Interviewer: What is the target?

Designer: A pyridoxamine 5'-phosphate oxidase family protein from Nocardia, possibly just one domain of it. The binder is a helical minibinder of 76 residues. All structures and binding effects here are computed, and none is measured in a laboratory.

Interviewer: The target sequence is: MGKRVVGTGSESSGDPRALSLVAALELLGYASAGRLIYIRHALPTLHPAGHLLEGGDLIVFLAATASLGPQRQVVSYQADPLDPATGLRWCVLVTGISNEITDPAEQRHYRTVMPLVAGARPRLLRIHPELAERIADLDGVNER

The starting binder is: SDEKTAKALKDELREIQKNPTEEKVKDFKKVLKKAADGTKSKQLKENLESVIKHLTPENVEIYYIYLRILYVQYRN

A model of the two together, with the target as the first chain:
């Protein structure tokens, strides 16, 4: 196991909360679970979820009973990775367009590699991140 | 989507998250209204109008992630 240095991505205004998409995905790679946030009936809904990285995309595993509709829609995903290079825990938020993975071969692949089963046949989402940020300084409860 | 309005949404959302005062929330609602009037998406318009009605300095934190979702919807 080697230490990794999280690269500082290019930030548009020097905002300490801004992350490059590459840096955000790298941090998310140090966690396996988080929370999916989506809109249902004009209200935010939060649901526990697991995740994997696939290139520039985030693959999310969601309980079949979750209220998220199957259509393409914008969602956010939040997790609390521990950065091994610094020992600090970050609260990372990515936001992007989700599409449900319906191809049987892809479903079989991701179900083989995912560490968590959320009931019978979890739903699989592919999220293409468009925004990323760190929000840890809002709560200050990253130490557990 | 209007790029000027999109930039204002992104910038002002960051500002109210940093320091959610009555004045900043009021200014942000003006930008939300421009976005709501300018979108052809019925669902996005309804969601933006709902935020305008309910957003306060006290609940900005609760709305922040939702507003980032609406921003990305507005741009796409």
């Amino acid at each position: 196991m080697g230490k990794r240095v999280v690269g500082t991505g290019s930030e548009s205004s020097g905002d300490p909360r801004a992350l490059s998409l590459v840096a955000a995905l790298e941090l998310l790679g140090y966690a396996s679970a988080g929370r999916l946030i989506y809109i249902r009936h004009a209200l935010p809904t939060l649901h526990p979820a697991g995740h994997l990285l696939e290139g520039g995309d985030l693959i999310v595993f969601l309980a079949a009973t979750a209220s998220l509709g199957p259509q393409r829609q914008v969602v956010s995903y939040q997790a609390d990775p521990l950065d091994p290079a610094t020992g600090l825990r970050w609260c990372v938020l990515v936001t992007g367009i989700s599409n449900e993975i319906t191809d049987p071969a892809e479903q079989r692949h991701y179900r083989t590699v995912m560490p968590l089963v959320a009931g019978a046949r979890p739903r699989l989402l592919r999220i293409h991140p468009e925004l990323a940020e760190r929000i840890a300084d809002l709560d200050g409860v990253n130490e557990r | 989507s209007d790029e000027k309005t999109a930039k204002a949404l992104k910038d002002e959302l960051r500002e109210i998250q940093k320091n959610p005062t009555e004045e900043k929330v009021k200014d942000f609602k003006k930008v939300l209204k421009k976005a709501a009037d300018g979108t052809k998406s019925k669902q996005l318009k309804e969601n933006l109008e709902s935020v305008i009605k309910h957003l306060t300095p006290e609940n900005v934190e609760i709305y922040y992630i939702y507003l980032r979702i609406l921003y990305v919807q507005y741009r796409n």

Where do they meet?

Designer: Mainly where the binder's fourth helix lies across the target's strands. That surface includes nonpolar Ile37, Ile39, Val74, Leu93 and Leu131, along with acidic Glu130 and Glu133.

Interviewer: Compared with the starting design, how does the binder fare with Ile65→Tyr?

Designer: Worse; predicted binding drops. In helix four, Ile65 rests against the target's Ile37 and Leu93, whereas the variant has no reliable pose. A large ring with a hydroxyl may fit that nonpolar spot poorly. The starting binder remains our working design.

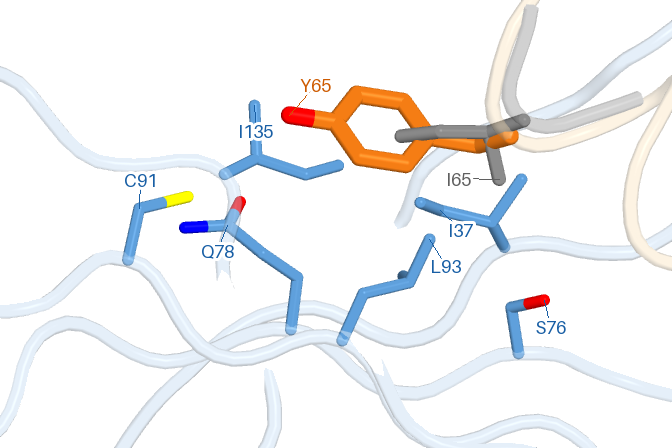
Ile65→Tyr near the target's Ile37 and Leu93, with the old side chain gray, the new one orange and target residues blue. Only one of the repeated predictions is pictured each time, with dashes for its possible hydrogen bonds; some don't hold up in repeat predictions, and the text doesn't count them.

Interviewer: If the working design acquires Tyr66→Arg, which way does binding move?

Designer: Upward, in the prediction, so Arg66 is carried forward. Both side chains touch the target's Ile39 and Pro44 and hydrogen-bond to its Ala42 backbone. The binder shifts position, but these unchanged contacts don't explain the gain.

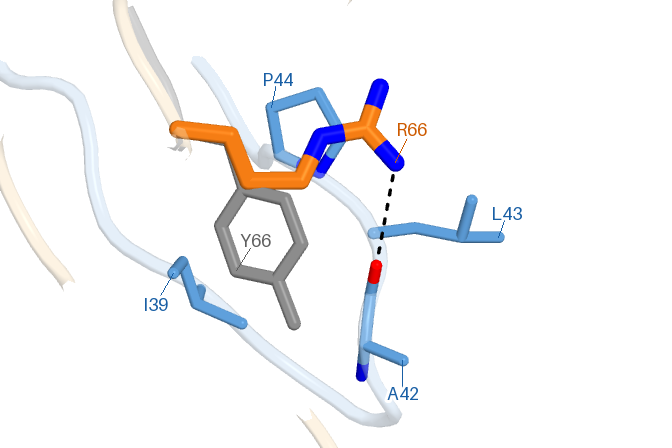
Tyr66→Arg beside the target's Ile39, Ala42 and Pro44.

Interviewer: Does Asn47→His with Arg68→Lys give the target a stronger partner?

Designer: No, a weaker one is predicted. In helix three, Asn47 only grazes the target's Ile39 and Ala42, while histidine settles against Ala42. Lys68 preserves arginine's packing on the target's Leu131 and salt bridge to Glu133, but loses its packing and backbone hydrogen bond with Leu93. Lysine's shorter reach could matter, though either swap may be responsible.

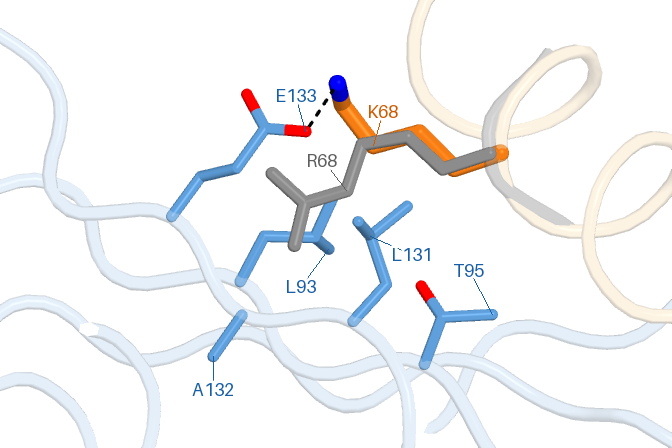
Arg68→Lys near the target's Leu93, Leu131 and Glu133.

Interviewer: Is binding diminished by Glu61→Trp with Tyr71→Leu?

Designer: Yes, greatly diminished in the model. The binder's Glu61 has no lasting contact, while its Tyr71 lies against the target's Leu131. The variant's placement is uncertain, so I can't tell whether adding one ring or removing the other does the damage.

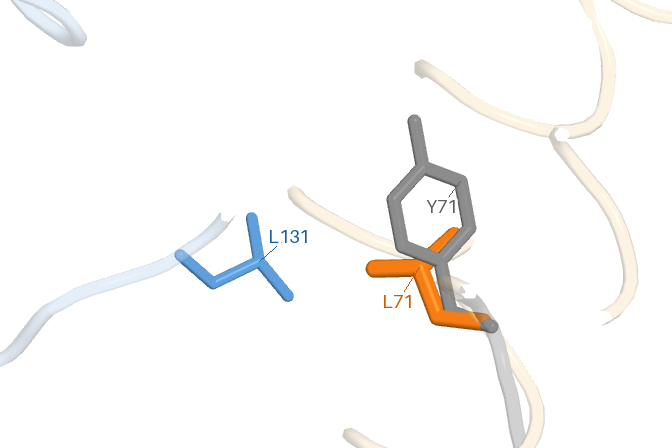
Tyr71→Leu beside the target's Leu131.

Interviewer: With Tyr64→Phe and Gln73→Met, would the binder lose grip?

Designer: No, its predicted grip stays about the same. Removing the hydroxyl at binder position 64 ends a hydrogen bond to the target's Glu133, and the ring meets Ile135 instead. Met73 touches the target's Val74, as glutamine does. We keep the working design.

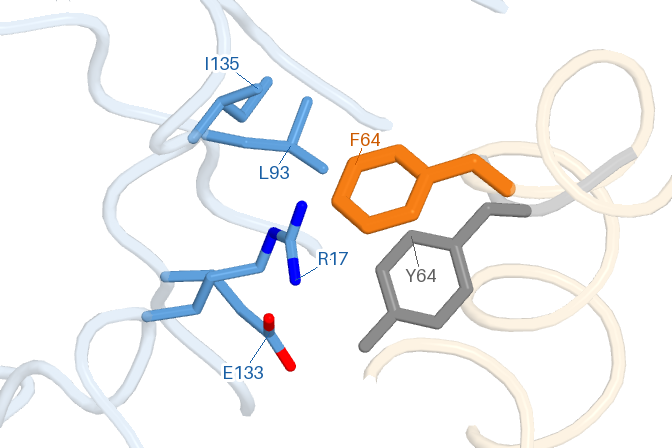
Tyr64→Phe near the target's Glu133 and Ile135.

Interviewer: Does Gln17→Ala with Val72→Lys reduce binding?

Designer: Yes, it sharply reduces predicted binding. In helix one, Gln17 hydrogen-bonds to the target's Arg17, and in helix four, Val72 nestles among the target's Val74, Thr95, Glu130 and Leu131. No dependable pose emerges for the variant. Forcing a long, charged chain into valine's place is a plausible cause, but the lost hydrogen bond could contribute.

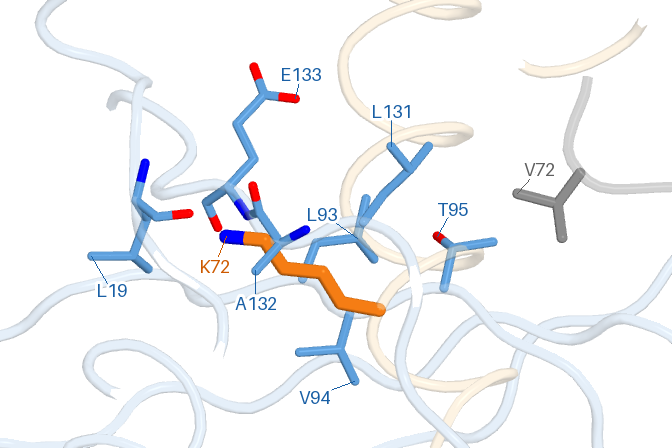
Val72→Lys, laid onto the earlier design's pose, near the target's Thr95 and Leu131.

Interviewer: Suppose I'm considering ordering Arg68→Met with Arg75→His. Better or worse?

Designer: Far worse, by prediction. The binder's Arg68 pairs with the target's Glu133 and touches Leu93 and Leu131, while its Arg75 pairs with Glu130. Removing both positive charges opposite these acids may be costly, but the variant's pose is too uncertain to show why it suffers.

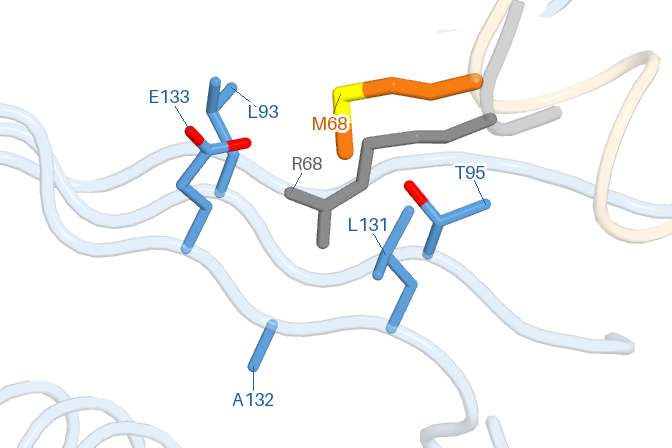
Arg68→Met near the target's Leu93, Leu131 and Glu133.

Interviewer: Where would Arg14→Tyr with Arg68→Leu take binding?

Designer: Upward, the model suggests, and both swaps join the working design. In helix one, Tyr14 gives up arginine's salt bridge to the target's Asp15 and brushes Arg17, Leu131 and Glu133. Leu68 retains only packing against the target's Glu133. The contacts don't account for the gain, but this design evidently manages without either salt bridge.

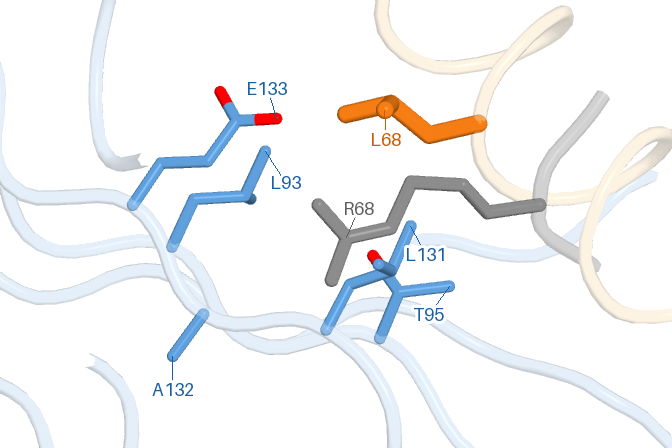
Arg68→Leu near the target's Leu93, Leu131 and Glu133.

Interviewer: Would Asn47→Tyr with Arg66→Tyr make a stronger partner?

Designer: Yes, a much stronger predicted partner, and we carry both forward. Tyr47 reaches the target's Ile39 as well as Ala42. Tyr66 keeps arginine's contacts and adds packing against the target's Ala42 and Leu43.

The binder also shifts. Its Lys10 and Asp11 form salt bridges with the target's Glu133 and Arg17 respectively, and its Tyr14 leans on Arg17. Meanwhile, its Arg75 parts from the target's Glu130, and its Asn76 from Ile97. Since arginine beat tyrosine at position 66 earlier, the ring's value probably depends on its surroundings, and neither swap gets sole credit.

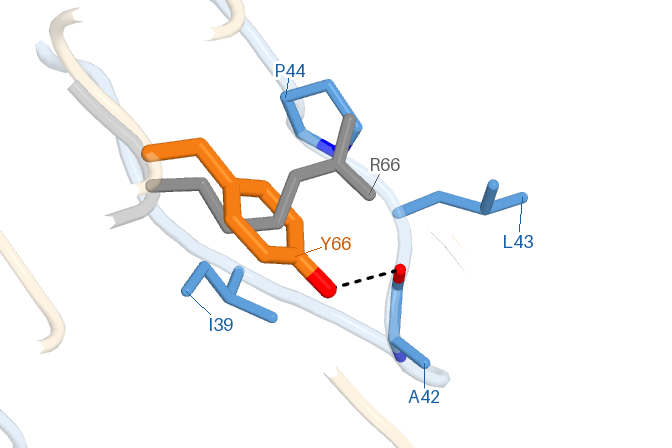
Arg66→Tyr beside the target's Ile39, Ala42, Leu43 and Pro44.

Interviewer: Is binding diminished in the Ile69→Tyr variant?

Designer: Yes, severely, according to the prediction. Ile69 sits centrally, against the target's Ile37, Ile39, Val74, Val75 and Ser76. Tyrosine gains a hydrogen bond to the Val74 backbone but loses Ile37 and Ser76. Although the binder's Leu68 picks up the target's Leu131, it leaves Leu93, and the binder's Ile62 and Leu70 lose contacts too. The ring seems too bulky for the helix to seat properly.

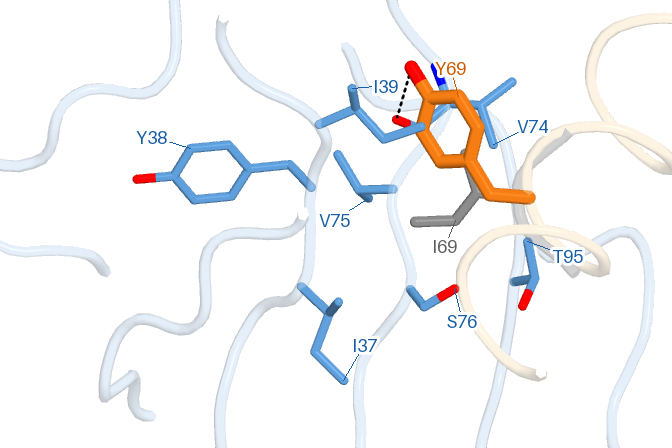
Ile69→Tyr among the target's Ile37, Ile39, Val74 and Ser76.

Interviewer: Would Leu70→Val loosen the grip?

Designer: No, the computed grip is much the same. Leucine rests on the target's Ile39, which the shorter valine hardly reaches, so that contact probably contributes little. Leu70 stays.

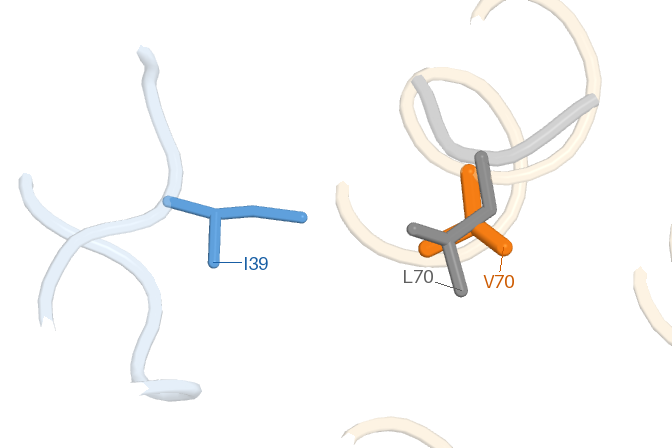
Leu70→Val beside the target's Ile39.

Interviewer: Does Tyr66→Trp reduce binding?

Designer: Yes, predicted binding falls. Tryptophan still covers the target's Ile39, Ala42, Leu43 and Pro44, but lacks the hydrogen bond to the Ala42 backbone. Its larger double ring may fit this corner less comfortably.

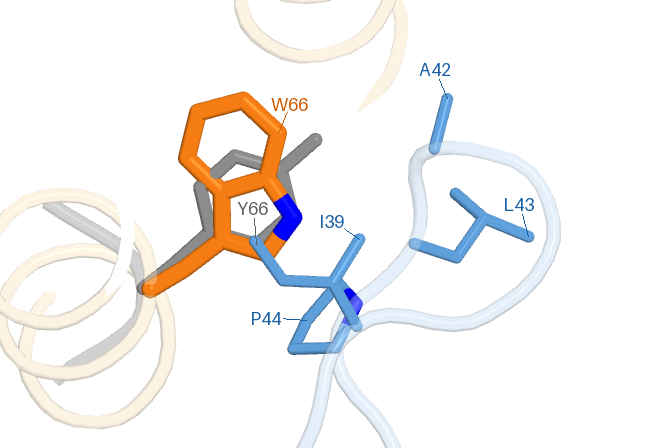
Tyr66→Trp beside the target's Ile39, Ala42, Leu43 and Pro44.

Interviewer: Is Tyr66→Phe better or worse than the working design?

Designer: Neither; it's predicted to be about the same. Phenylalanine packs against the same target residues and also lacks that hydrogen bond. This suggests the bond is dispensable, and that tryptophan's trouble is size or shape. We keep tyrosine.

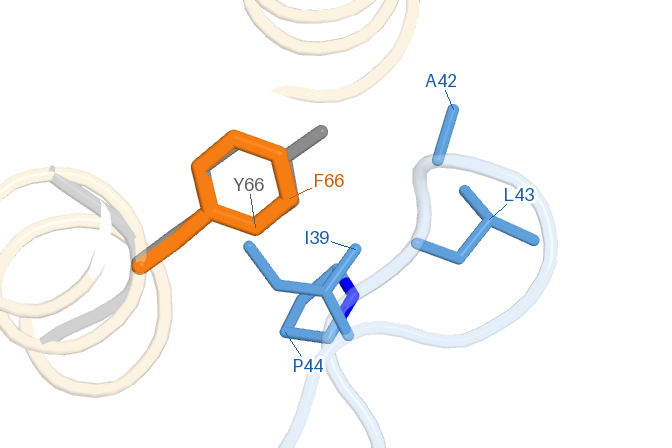
Tyr66→Phe beside the target's Ile39, Ala42, Leu43 and Pro44.

Interviewer: Which direction would binding move with Gln73→Asn?

Designer: Probably nowhere; the prediction stays flat. The shorter amide only skims the target's Val74, where glutamine rests against it. As the earlier methionine variant also suggests, this binder position looks permissive.

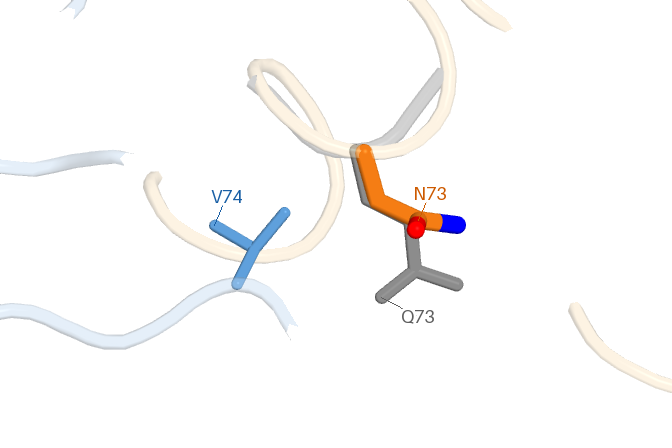
Gln73→Asn beside the target's Val74.

Interviewer: Does Glu46→Trp with Tyr64→Glu offer a stronger partner?

Designer: No, a roughly equivalent one in the model. In helix three, Trp46 adds the target's His41 to the existing Ala42 contact. Glu64 replaces tyrosine's hydrogen bonds to the target's Arg17 and Glu133 with a salt bridge to the former and a like charge near the latter. The binder's Gln73 also leaves the target's Val74. Gains and losses may cancel, and neither swap is kept.

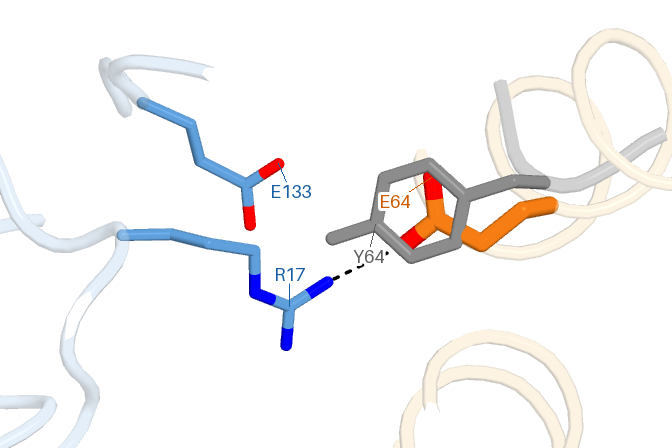
Tyr64→Glu near the target's Arg17 and Glu133.

Interviewer: Is binding diminished by Leu68→Ile with Ile69→Leu?

Designer: No, it is essentially undiminished in the prediction. Binder position 68 moves from the target's Leu93 and Glu133 to Thr95. Leu69 keeps all of isoleucine's partners and adds the target's Tyr38, although the binder's Ile62 and Gln73 lose touch with Ile37 and Val74. Both swaps preserve size and nonpolar character, which likely explains the tolerance.

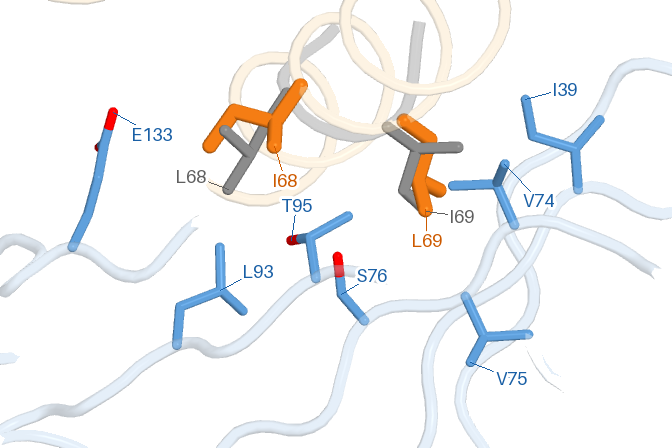
Ile69→Leu and Leu68→Ile near the target's Ile39, Val74, Leu93 and Thr95.

Interviewer: Would the Tyr63→His variant lose grip?

Designer: No, its modelled grip is about level. Tyrosine lies against the target's Pro44, which the smaller ring scarcely meets, and the binder's Lys10 loses its salt bridge to the target's Glu133. Neither contact appears essential.

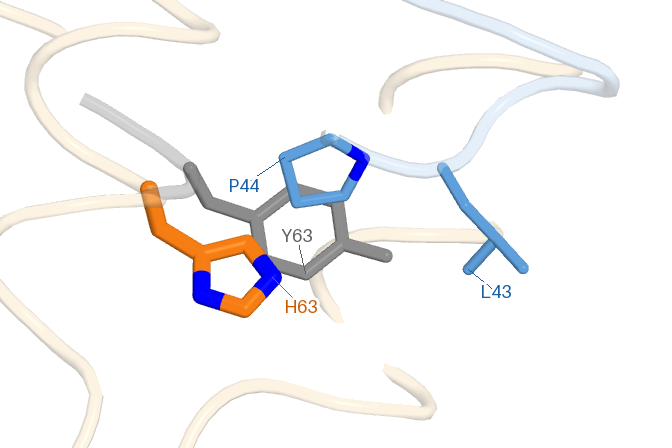
Tyr63→His beside the target's Leu43 and Pro44.

Interviewer: Does Gln17→Phe with Tyr47→Met reduce binding?

Designer: No, predicted binding roughly holds. The binder's Gln17 now just brushes the target's Ile135, whereas phenylalanine packs against Ile135 and Leu138. Met47 keeps the target's Ile39 but loses Ala42, which the binder's Glu46 also leaves. Elsewhere, the binder's Tyr14 reaches the target's Ile135, and its Glu61 hydrogen-bonds to Gln78. One swap may offset the other, and the working design stands.

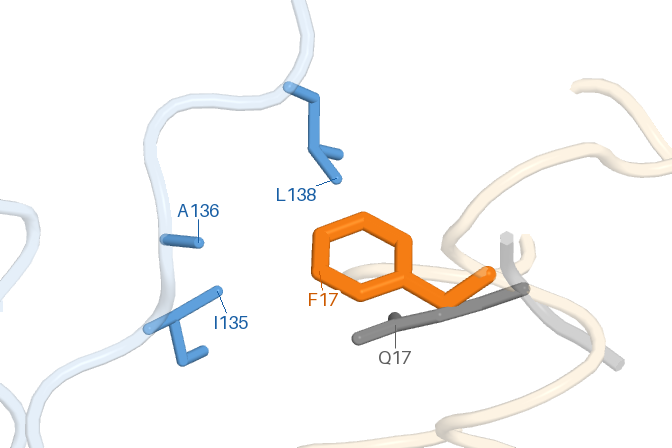
Gln17→Phe near the target's Ile135, Ala136 and Leu138.

Interviewer: Is Ile62→Ala with Tyr66→Ile better or worse?

Designer: Much worse; predicted binding drops steeply. The binder's Ile62 spans the target's Ile37 and Pro44, but alanine makes no steady contact. Of tyrosine's target partners, Ile66 keeps only Pro44. The binder shifts, restoring the contacts of its Arg75 and Asn76 but breaking the salt bridges from its Lys10 and Asp11. Shrinking both side chains probably leaves this patch poorly covered, though their shares can't be separated.

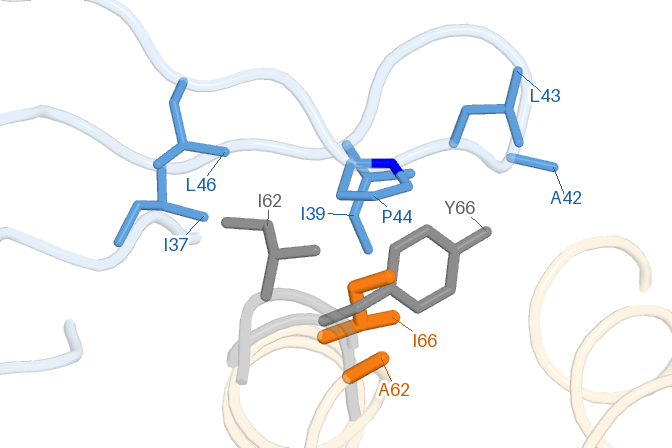
Tyr66→Ile and Ile62→Ala near the target's Ile37, Ile39, Ala42 and Pro44.

Interviewer: Which design comes out best overall?

Designer: The one from step nine, predicted to bind far better than the start, with a confidently modelled interface. It carries Arg14→Tyr, Asn47→Tyr and Arg68→Leu, with position 66 back at its original tyrosine.

Its sequence is: SDEKTAKALKDELYEIQKNPTEEKVKDFKKVLKKAADGTKSKQLKEYLESVIKHLTPENVEIYYIYLLILYVQYRN

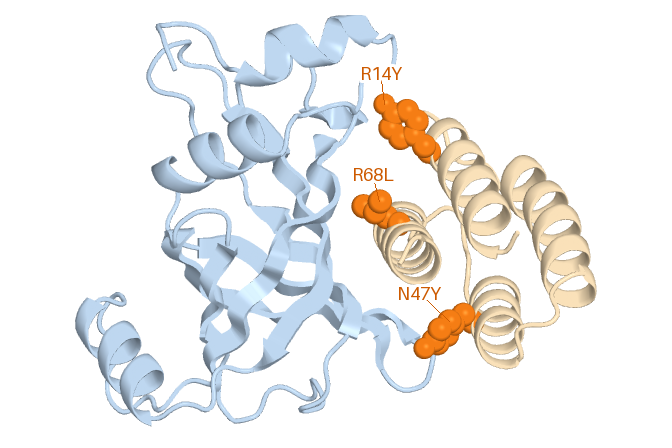
The final complex, with the target pale blue, the binder pale orange and side chains that differ from the start as orange spheres.

Interviewer: So what does this target want from a binder?

Designer: The predictions favor a helix with compact nonpolar side chains against the target's strands: binder Ile65 on Ile37 and Leu93, isoleucine or leucine at 69 between Ile39 and Val74, and probably Val72 beside Thr95 and Leu131. Over the target's stretch from Ile39 to Pro44, they favor tyrosine or phenylalanine at binder position 66 in the final setting, with Ile62 and Tyr47 alongside. The binder's Tyr14, Leu68 and Tyr71 also belong to the best design, though they, like positions 47, 62 and 72, are only ever changed in pairs.

Binder positions 63, 64, 70 and 73 look more forgiving, and several salt bridges and hydrogen bonds appear expendable. The predictions argue against tyrosine at 65 or 69 and tryptophan at 66, and, less certainly, against lysine at 72 or shrinking 62 and 66 together.